# Nanobody against a BrnT family toxin: reading the interface change by change

The target is a bacterial BrnT family toxin; toxins of this family are ribonucleases, normally held in check by a partner antitoxin, BrnA. The chain used here may be one domain of the full protein.

Target sequence: MWVDDLIWMPDIVEKLAAVHEVTQDEVEEVFRNRPRFRFIESGNIQGEDVYSAEGRTDVGRYLAVFFILKSTCQALIISARKMTGRERKRYGRK

The binder is a nanobody, a single antibody domain that reaches its target mainly through three loops, the CDRs. Both chains are numbered sequentially as shown, not by an antibody scheme.

Starting nanobody: QVQLVESGGSLVQPGGSLRLSCAASGRTSSIKAMGWFRQAPGKEREFVAAISWSDGSTNYADSAKGRFTLSRDNTKNTVYLQMNSLKPDDTAVYYCAAGPYELIFRSADLVDYWGQGTQVTVSS

Folding the sequences together gives this model.
């Protein structure tokens, strides 16, 4: 899967900071640090699906980032949070 | 910033009908879809139905198809779930869901706005 760029809605930047304590910069770091992509669910009738990017920030925070993959290979960011303990164990395996 | 208030939950006999409603208030201009989930005792919250604001398209869980109809008020801030041919398996707390995307994600973890729930009990 190729993600060329991130799309940010202002309300999502506010939500990530206020609700999840994740900054826009941290999400961009995850995408630059070779994230593991996973399919989450089929999108709406328009066929744009939801994925996660699991990875680390530059300082080593483990994040799961959720996005809609647009047909243009842009990721519309919808949520982000710290990985759960189970997710971190899975991510640490080869 | 968005408040969702459900109503209409009740005790009903098998084969009966109920109409649930959910009214949104607050920053409702950010809402692009609304829908319903339900949670039976000891089970995870599961998707029931959703409607997109842009084109009015609806999406139903298999358990709801043919029995439940989701519609919205012309004012765009209220949705209704008409539930017919109710079965004991439909017993659950029903939660209104809303979001700023043109869809309600089937994964409850991705839903940002929840109501407090309304109890539906189907029992003879």
């Amino acid at each position: 899967m190729w993600v060329d760029d991130l799309i940010w809605m202002p309300d999502i930047v506010e939500k990530l900071a206020a609700v999840h304590e994740v900054t826009q910069d941290e999400v961009e770091e995850v995408f630059r640090n070779r994230p593991r992509f996973r399919f989450i669910e089929s999108g709406n009738i328009q066929g744009e699906d939801v994925y996660s990017a699991e990875g680390r920030t530059d300082v080593g925070r483990y994040l799961a980032v959720f996005f809609i993959l647009k047909s243009t290979c842009q990721a519309l960011i919808i949520s982000a949070r710290k990985m759960t303990g189970r997710e971190r164990k899975r991510y640490g395996r080869k | 910033q968005v408040q969702l208030v459900e109503s209409g939950g009740s005790l009903v006999q098998p084969g009966g009908s109920l109409r649930l409603s959910c009214a949104a208030s607050g920053r409702t201009s950010s809402i692009k879809a609304m829908g319903w989930f339900r949670q039976a005792p000891g089970k995870e919250r599961e998707f029931v139905a959703a409607i997109s604001w842009s084109d009015g398209s609806t999406n139903y869980a298999d358990s709801a198809k043919g029995r439940f109809t989701l519609s919205r008020d012309n004012t765009k801030n209220t949705v209704y779930l008409q539930m017919n041919s109710l079965k004991p398996d439909d017993t659950a707390v029903y939660y209104c869901a809303a979001g700023p995307y043109e869809l309600i994600f089937r994964s409850a973890d991705l839903v940002d706005y929840w109501g407090q729930g309304t109890q539906v009990t189907v029992s003879s």

The site on the toxin combines a helix carrying I12 and K15 with strands carrying E41, V50, F66, I68 and I78, plus a loop around N44. So there is a greasy patch with charged groups at its edges. The starting nanobody covers it mostly with CDR3. Y101, F105 and L110 sit on the greasy patch, L103 rests on N44, R106 and S107 hydrogen-bond to E41, and D112 forms a salt bridge with K15.

Every structure and outcome below is a structure model's prediction, and none has been tested by experiment. Each design is compared with the reference, meaning the best design so far.

## R106Y

In silico, the R106Y variant's affinity falls far below the reference, so R106 stays. In the reference, this CDR3 residue uses its backbone to hydrogen-bond to the target's E41. With tyrosine, the model can't settle on a dependable position for the residue, so there is no new contact to read. One plausible reason is the lost positive charge next to acidic E41.

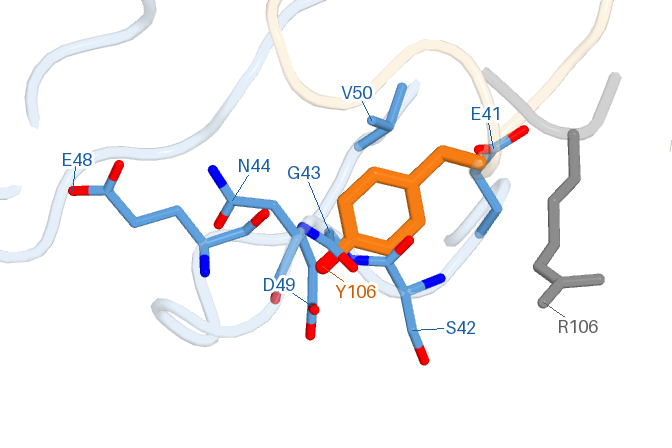
Close-up of R106Y laid onto the earlier design's pose, near target residues E41, S42, N44 and V50 (blue), with the old side chain in gray and the new one in orange. Throughout, dashed lines are the polar contacts of just the one model drawn; a bond that most other predictions lack is treated as absent in the text.

## Y101V

Assessed computationally, Y101V performs about like the reference, and the reference keeps Y101. The tyrosine lies on the target's I12 and I78, while the smaller valine reaches only I78. The binder also shifts its pose. E102 gains a backbone hydrogen bond to N44, and L110 now touches E41. These gains may offset the lost tyrosine contact, which would fit a tie.

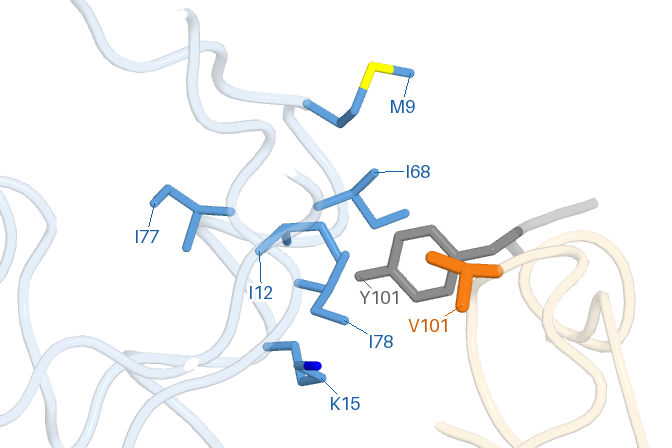
Close-up of Y101V with target residues M9, I12, K15, I68, I77 and I78.

## R27L, F105M and L110F

R27L, F105M and L110F together vs. the reference, predicted binding: advantage to the reference, which is kept. Before the change, R27 in CDR1 sits loosely near the target's D11 and E14, F105 covers V50, I68 and I78, and L110 covers F66 and I78. None of the three replacements gets a reliable placement. Leucine does give up a positive charge near two acids, but with three changes at once the loss can't be pinned on any one of them.

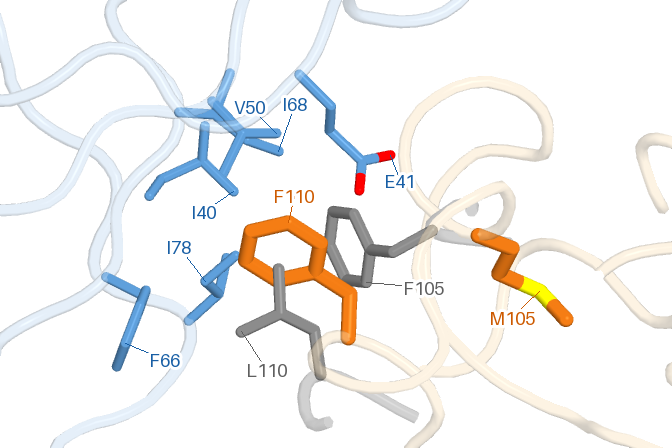
Close-up of F105M and L110F laid onto the earlier design's pose, with target residues I40, E41, V50, F66, I68 and I78.

## E102P

E102P: essentially no change in predicted binding, and the reference keeps E102. Neither the glutamate nor the proline makes a lasting contact with the target in this comparison. A side chain that isn't doing interface work can often be swapped at little cost, which is the likely reading here.

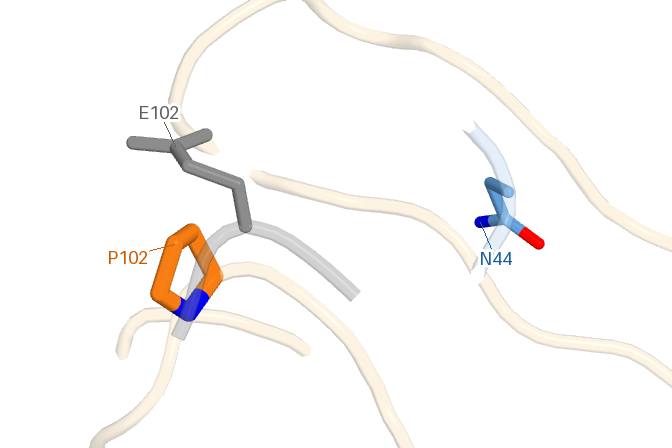
Close-up of E102P beside target residue N44.

## I104R

In silico, the I104R variant's affinity improves greatly over the reference, so R104 is carried forward. The isoleucine has no lasting target contact. The arginine lies against S42, and its backbone hydrogen-bonds to E41. The pose shifts too: S52 in CDR2 now hydrogen-bonds to N44, F105 gains a backbone hydrogen bond to E41, and L110 touches E41. A positive side chain probably suits this acidic, polar edge better than a greasy one.

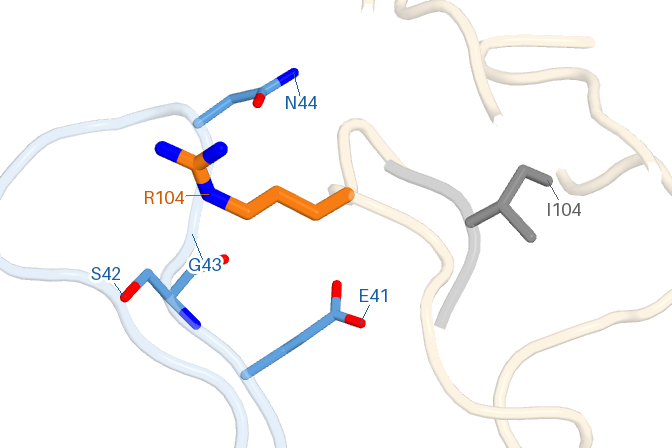
Close-up of I104R in its new pose, with the old binder laid over it, near target residues E41, S42, G43 and N44.

## S57G, L110D and D112Q

Assessed computationally, the design with S57G, L110D and D112Q falls far short of the reference, and none of the three is kept. In the reference, S57 in CDR2 only grazes N44, L110 is surrounded by E41, V50, F66 and I78, and D112 pairs with K15. The model finds no trustworthy position for any of the new residues. Aspartate at 110 would put a charge among greasy side chains and near another acid, a likely problem, though the trio doesn't show how much each change costs.

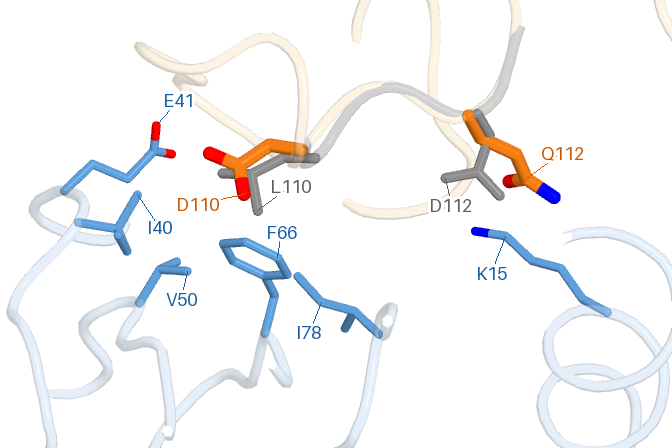
Close-up of L110D and D112Q laid onto the earlier design's pose, with target residues K15, I40, E41, V50, F66 and I78.

## F105W

F105W vs. the reference, predicted binding: a large advantage to the reference, which keeps F105. In the current pose, F105 holds E41 through a backbone hydrogen bond. The tryptophan merely grazes E41, and S52 loses its hydrogen bond to N44. Tryptophan is bulkier, so it may not fit this version of the loop without disturbing it.

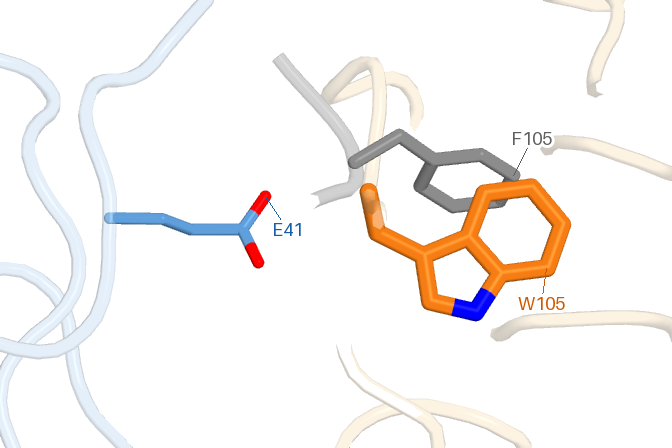
Close-up of F105W beside target residue E41.

## D112S

D112S: a better binder by prediction, and S112 joins R104 in the reference. The aspartate's salt bridge with K15 disappears, and the serine lies only loosely against I12 and K15. Meanwhile Y101 gains contact with M9, and its side chain hydrogen-bonds to the backbone of I77. Perhaps the smaller, uncharged serine lets the loop settle more favorably. A visible salt bridge isn't always worth its place.

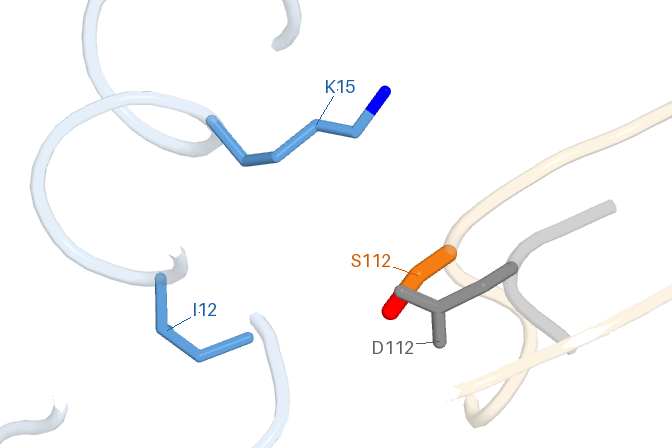
Close-up of D112S with target residues I12 and K15.

## L110I

In silico, the L110I variant's affinity declines relative to the reference, so L110 stays. The leucine touches E41, V50, F66 and I78. The isoleucine keeps all of these except V50. The two side chains are equally greasy and have the same number of atoms, so the difference probably comes from shape: isoleucine branches closer to the backbone and seems to fill this spot less completely.

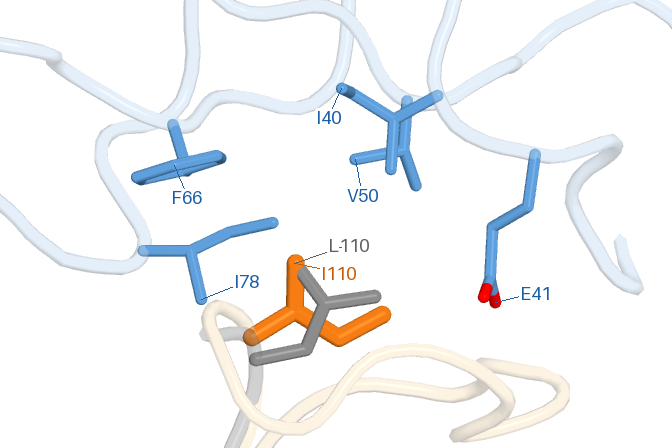
Close-up of L110I with target residues I40, E41, V50, F66 and I78.

## R104I

Assessed computationally, R104I falls far behind the reference, and R104 is retained. This puts back the starting residue, now with S112 in place. The arginine has a backbone hydrogen bond to E41, while its side chain touches S42 and hydrogen-bonds to that residue's backbone. Isoleucine is left with only loose proximity to E41 and N44. Its side chain can't form hydrogen bonds, which likely accounts for part of the drop.

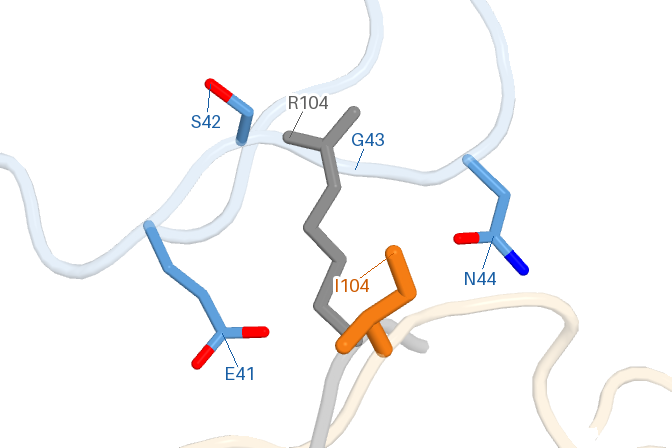
Close-up of R104I with target residues E41, S42, G43 and N44.

## R104D, F105L and R106Y

R104D, F105L and R106Y together vs. the reference, predicted binding: a large advantage to the reference, which is unchanged. All three original residues make backbone hydrogen bonds to E41, and R104 also holds S42. None of the replacements is placed with any confidence. Swapping arginine for aspartate beside E41 sets acid against acid, a plausible source of trouble, but the three changes can't be separated here.

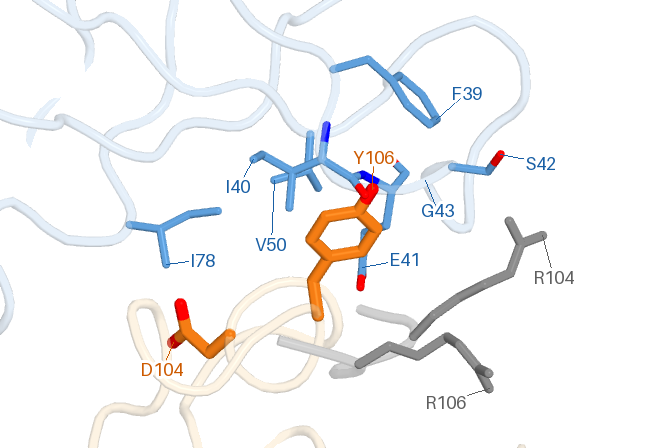
Close-up of R104D and R106Y laid onto the earlier design's pose, with target residues F39, I40, E41, S42, G43, V50 and I78.

## P100L, Y101F and F105W

P100L, Y101F and F105W together: a better binder by prediction, and all three enter the reference. P100 only brushes I12, whereas L100 settles on M9 and I12. F101 keeps the tyrosine's greasy contacts with M9, I12, I68, L76 and I78 but gives up the hydrogen bond to I77. W105 keeps the backbone hydrogen bond to E41. Elsewhere, Q1 hydrogen-bonds to E14, R27 forms a salt bridge with E14, and R104 touches E41. Added greasy contact near M9 and I12 may help, but the credit belongs to the set. F105W fared badly alone, so its effect seems to depend on its surroundings.

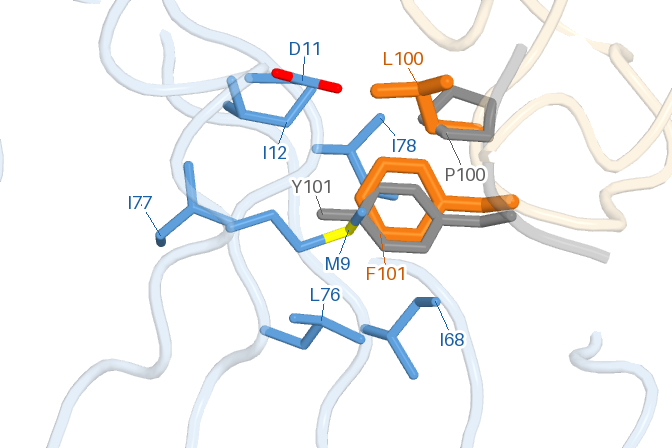
Close-up of P100L and Y101F with target residues M9, D11, I12, I68, L76, I77 and I78.

## D109E

In silico, the D109E variant's affinity drops below the reference, and D109 stays. The aspartate touches F66 and forms a salt bridge with R81. The glutamate does both and also lies along R81. On contacts alone it should do no worse, so they don't explain the result. Glutamate has the same charge but a longer side chain, and the extra length may suit this spot less well.

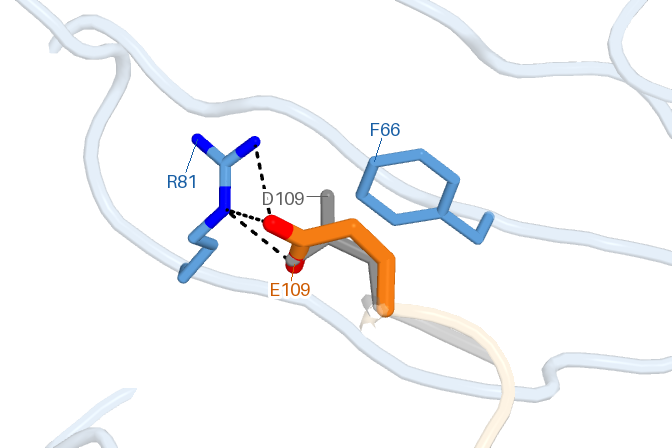
Close-up of D109E with target residues F66 and R81.

## R27Q, F101M and L103F

Assessed computationally, the design with R27Q, F101M and L103F is far weaker than the reference, which keeps all three original residues. R27 has salt bridges with D11 and E14, while the uncharged glutamine only grazes D11. M101 keeps I68 and L76 but loses M9, I12 and I78. F103 moves from I68 and I78 to V50, and R104 loses its hydrogen bond to S42. Losing the charge pairing probably hurts, though the separate costs remain unknown.

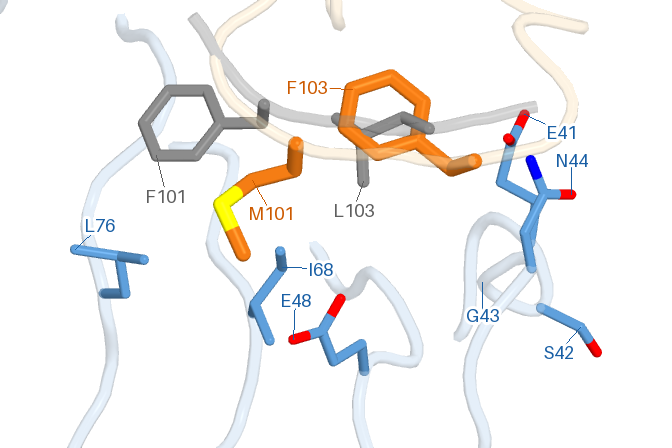
Close-up of F101M and L103F with target residues E41, S42, G43, N44, E48, I68 and L76.

## S30A

S30A vs. the reference, predicted binding: roughly a tie, and S30 stays. This CDR1 residue sits at the margin, and both serine and alanine lie only loosely near D11. With so little contact to lose, a small swap here would be expected to matter little.

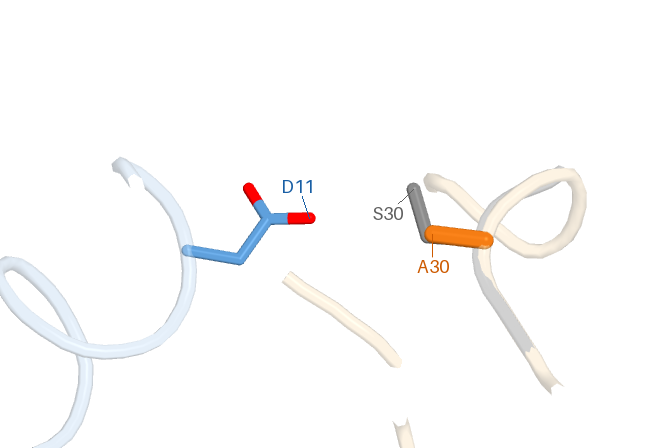
Close-up of S30A beside target residue D11.

## L110I, on the updated reference

L110I: again a worse binder by prediction, so L110 remains. The reference now carries L100, F101 and W105, yet the isoleucine once more loses V50 while keeping E41, F66 and I78. L103 also loses its contact with I78. The same shape argument applies, and the repeat makes the preference for leucine more convincing.

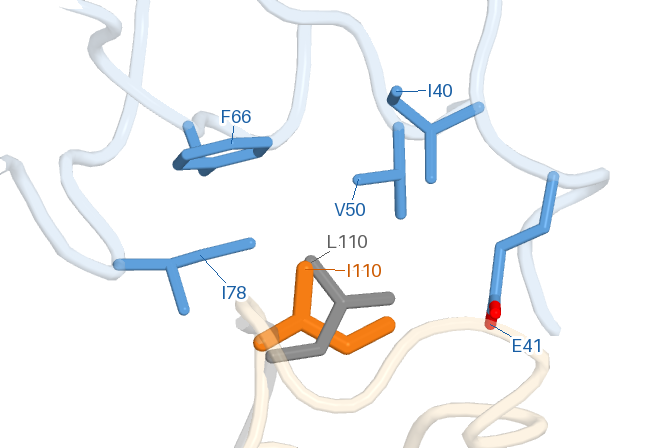
Close-up of L110I with target residues I40, E41, V50, F66 and I78.

## The overall best design

The best design carries P100L, Y101F, I104R, F105W and D112S, and is predicted to bind far better than the starting nanobody.

Final nanobody: QVQLVESGGSLVQPGGSLRLSCAASGRTSSIKAMGWFRQAPGKEREFVAAISWSDGSTNYADSAKGRFTLSRDNTKNTVYLQMNSLKPDDTAVYYCAAGLFELRWRSADLVSYWGQGTQVTVSS

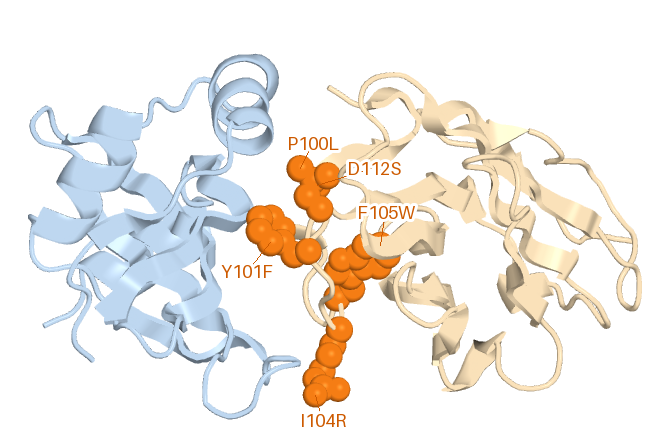
The whole final complex, with the target in pale blue, the binder in pale orange, and the side chains that differ from the start as orange spheres.

## What this target wants from a binder

The predictions favor a greasy CDR3 core with charges matched around it. On the binder, position 110 wants leucine: isoleucine loses on two backgrounds, while phenylalanine and aspartate appear only in losing groups. Position 101 suits a broad greasy side chain against M9, I12, I68, L76 and I78. Phenylalanine is in the best design, though valine tied with tyrosine early on. Leucine at 100 adds to this patch, but was tried only as part of a set.

Around E41 and S42, arginine at 104 has the clearest support, since isoleucine is much worse in both directions of the swap. Arginine at 106 is also favored over tyrosine. Position 105 depends on context: tryptophan fails alone but belongs to a winning set.

At the edges, aspartate at 109 pairs with R81 and is preferred to glutamate. Arginine at 27 pairs with D11 and E14, although its replacements were tested only in groups. Serine at 112 is favored over aspartate despite the lost salt bridge to K15, and position 30 tolerates a small swap.

Avoid putting acids beside E41 or in the greasy core, and don't judge a change by its contact list alone.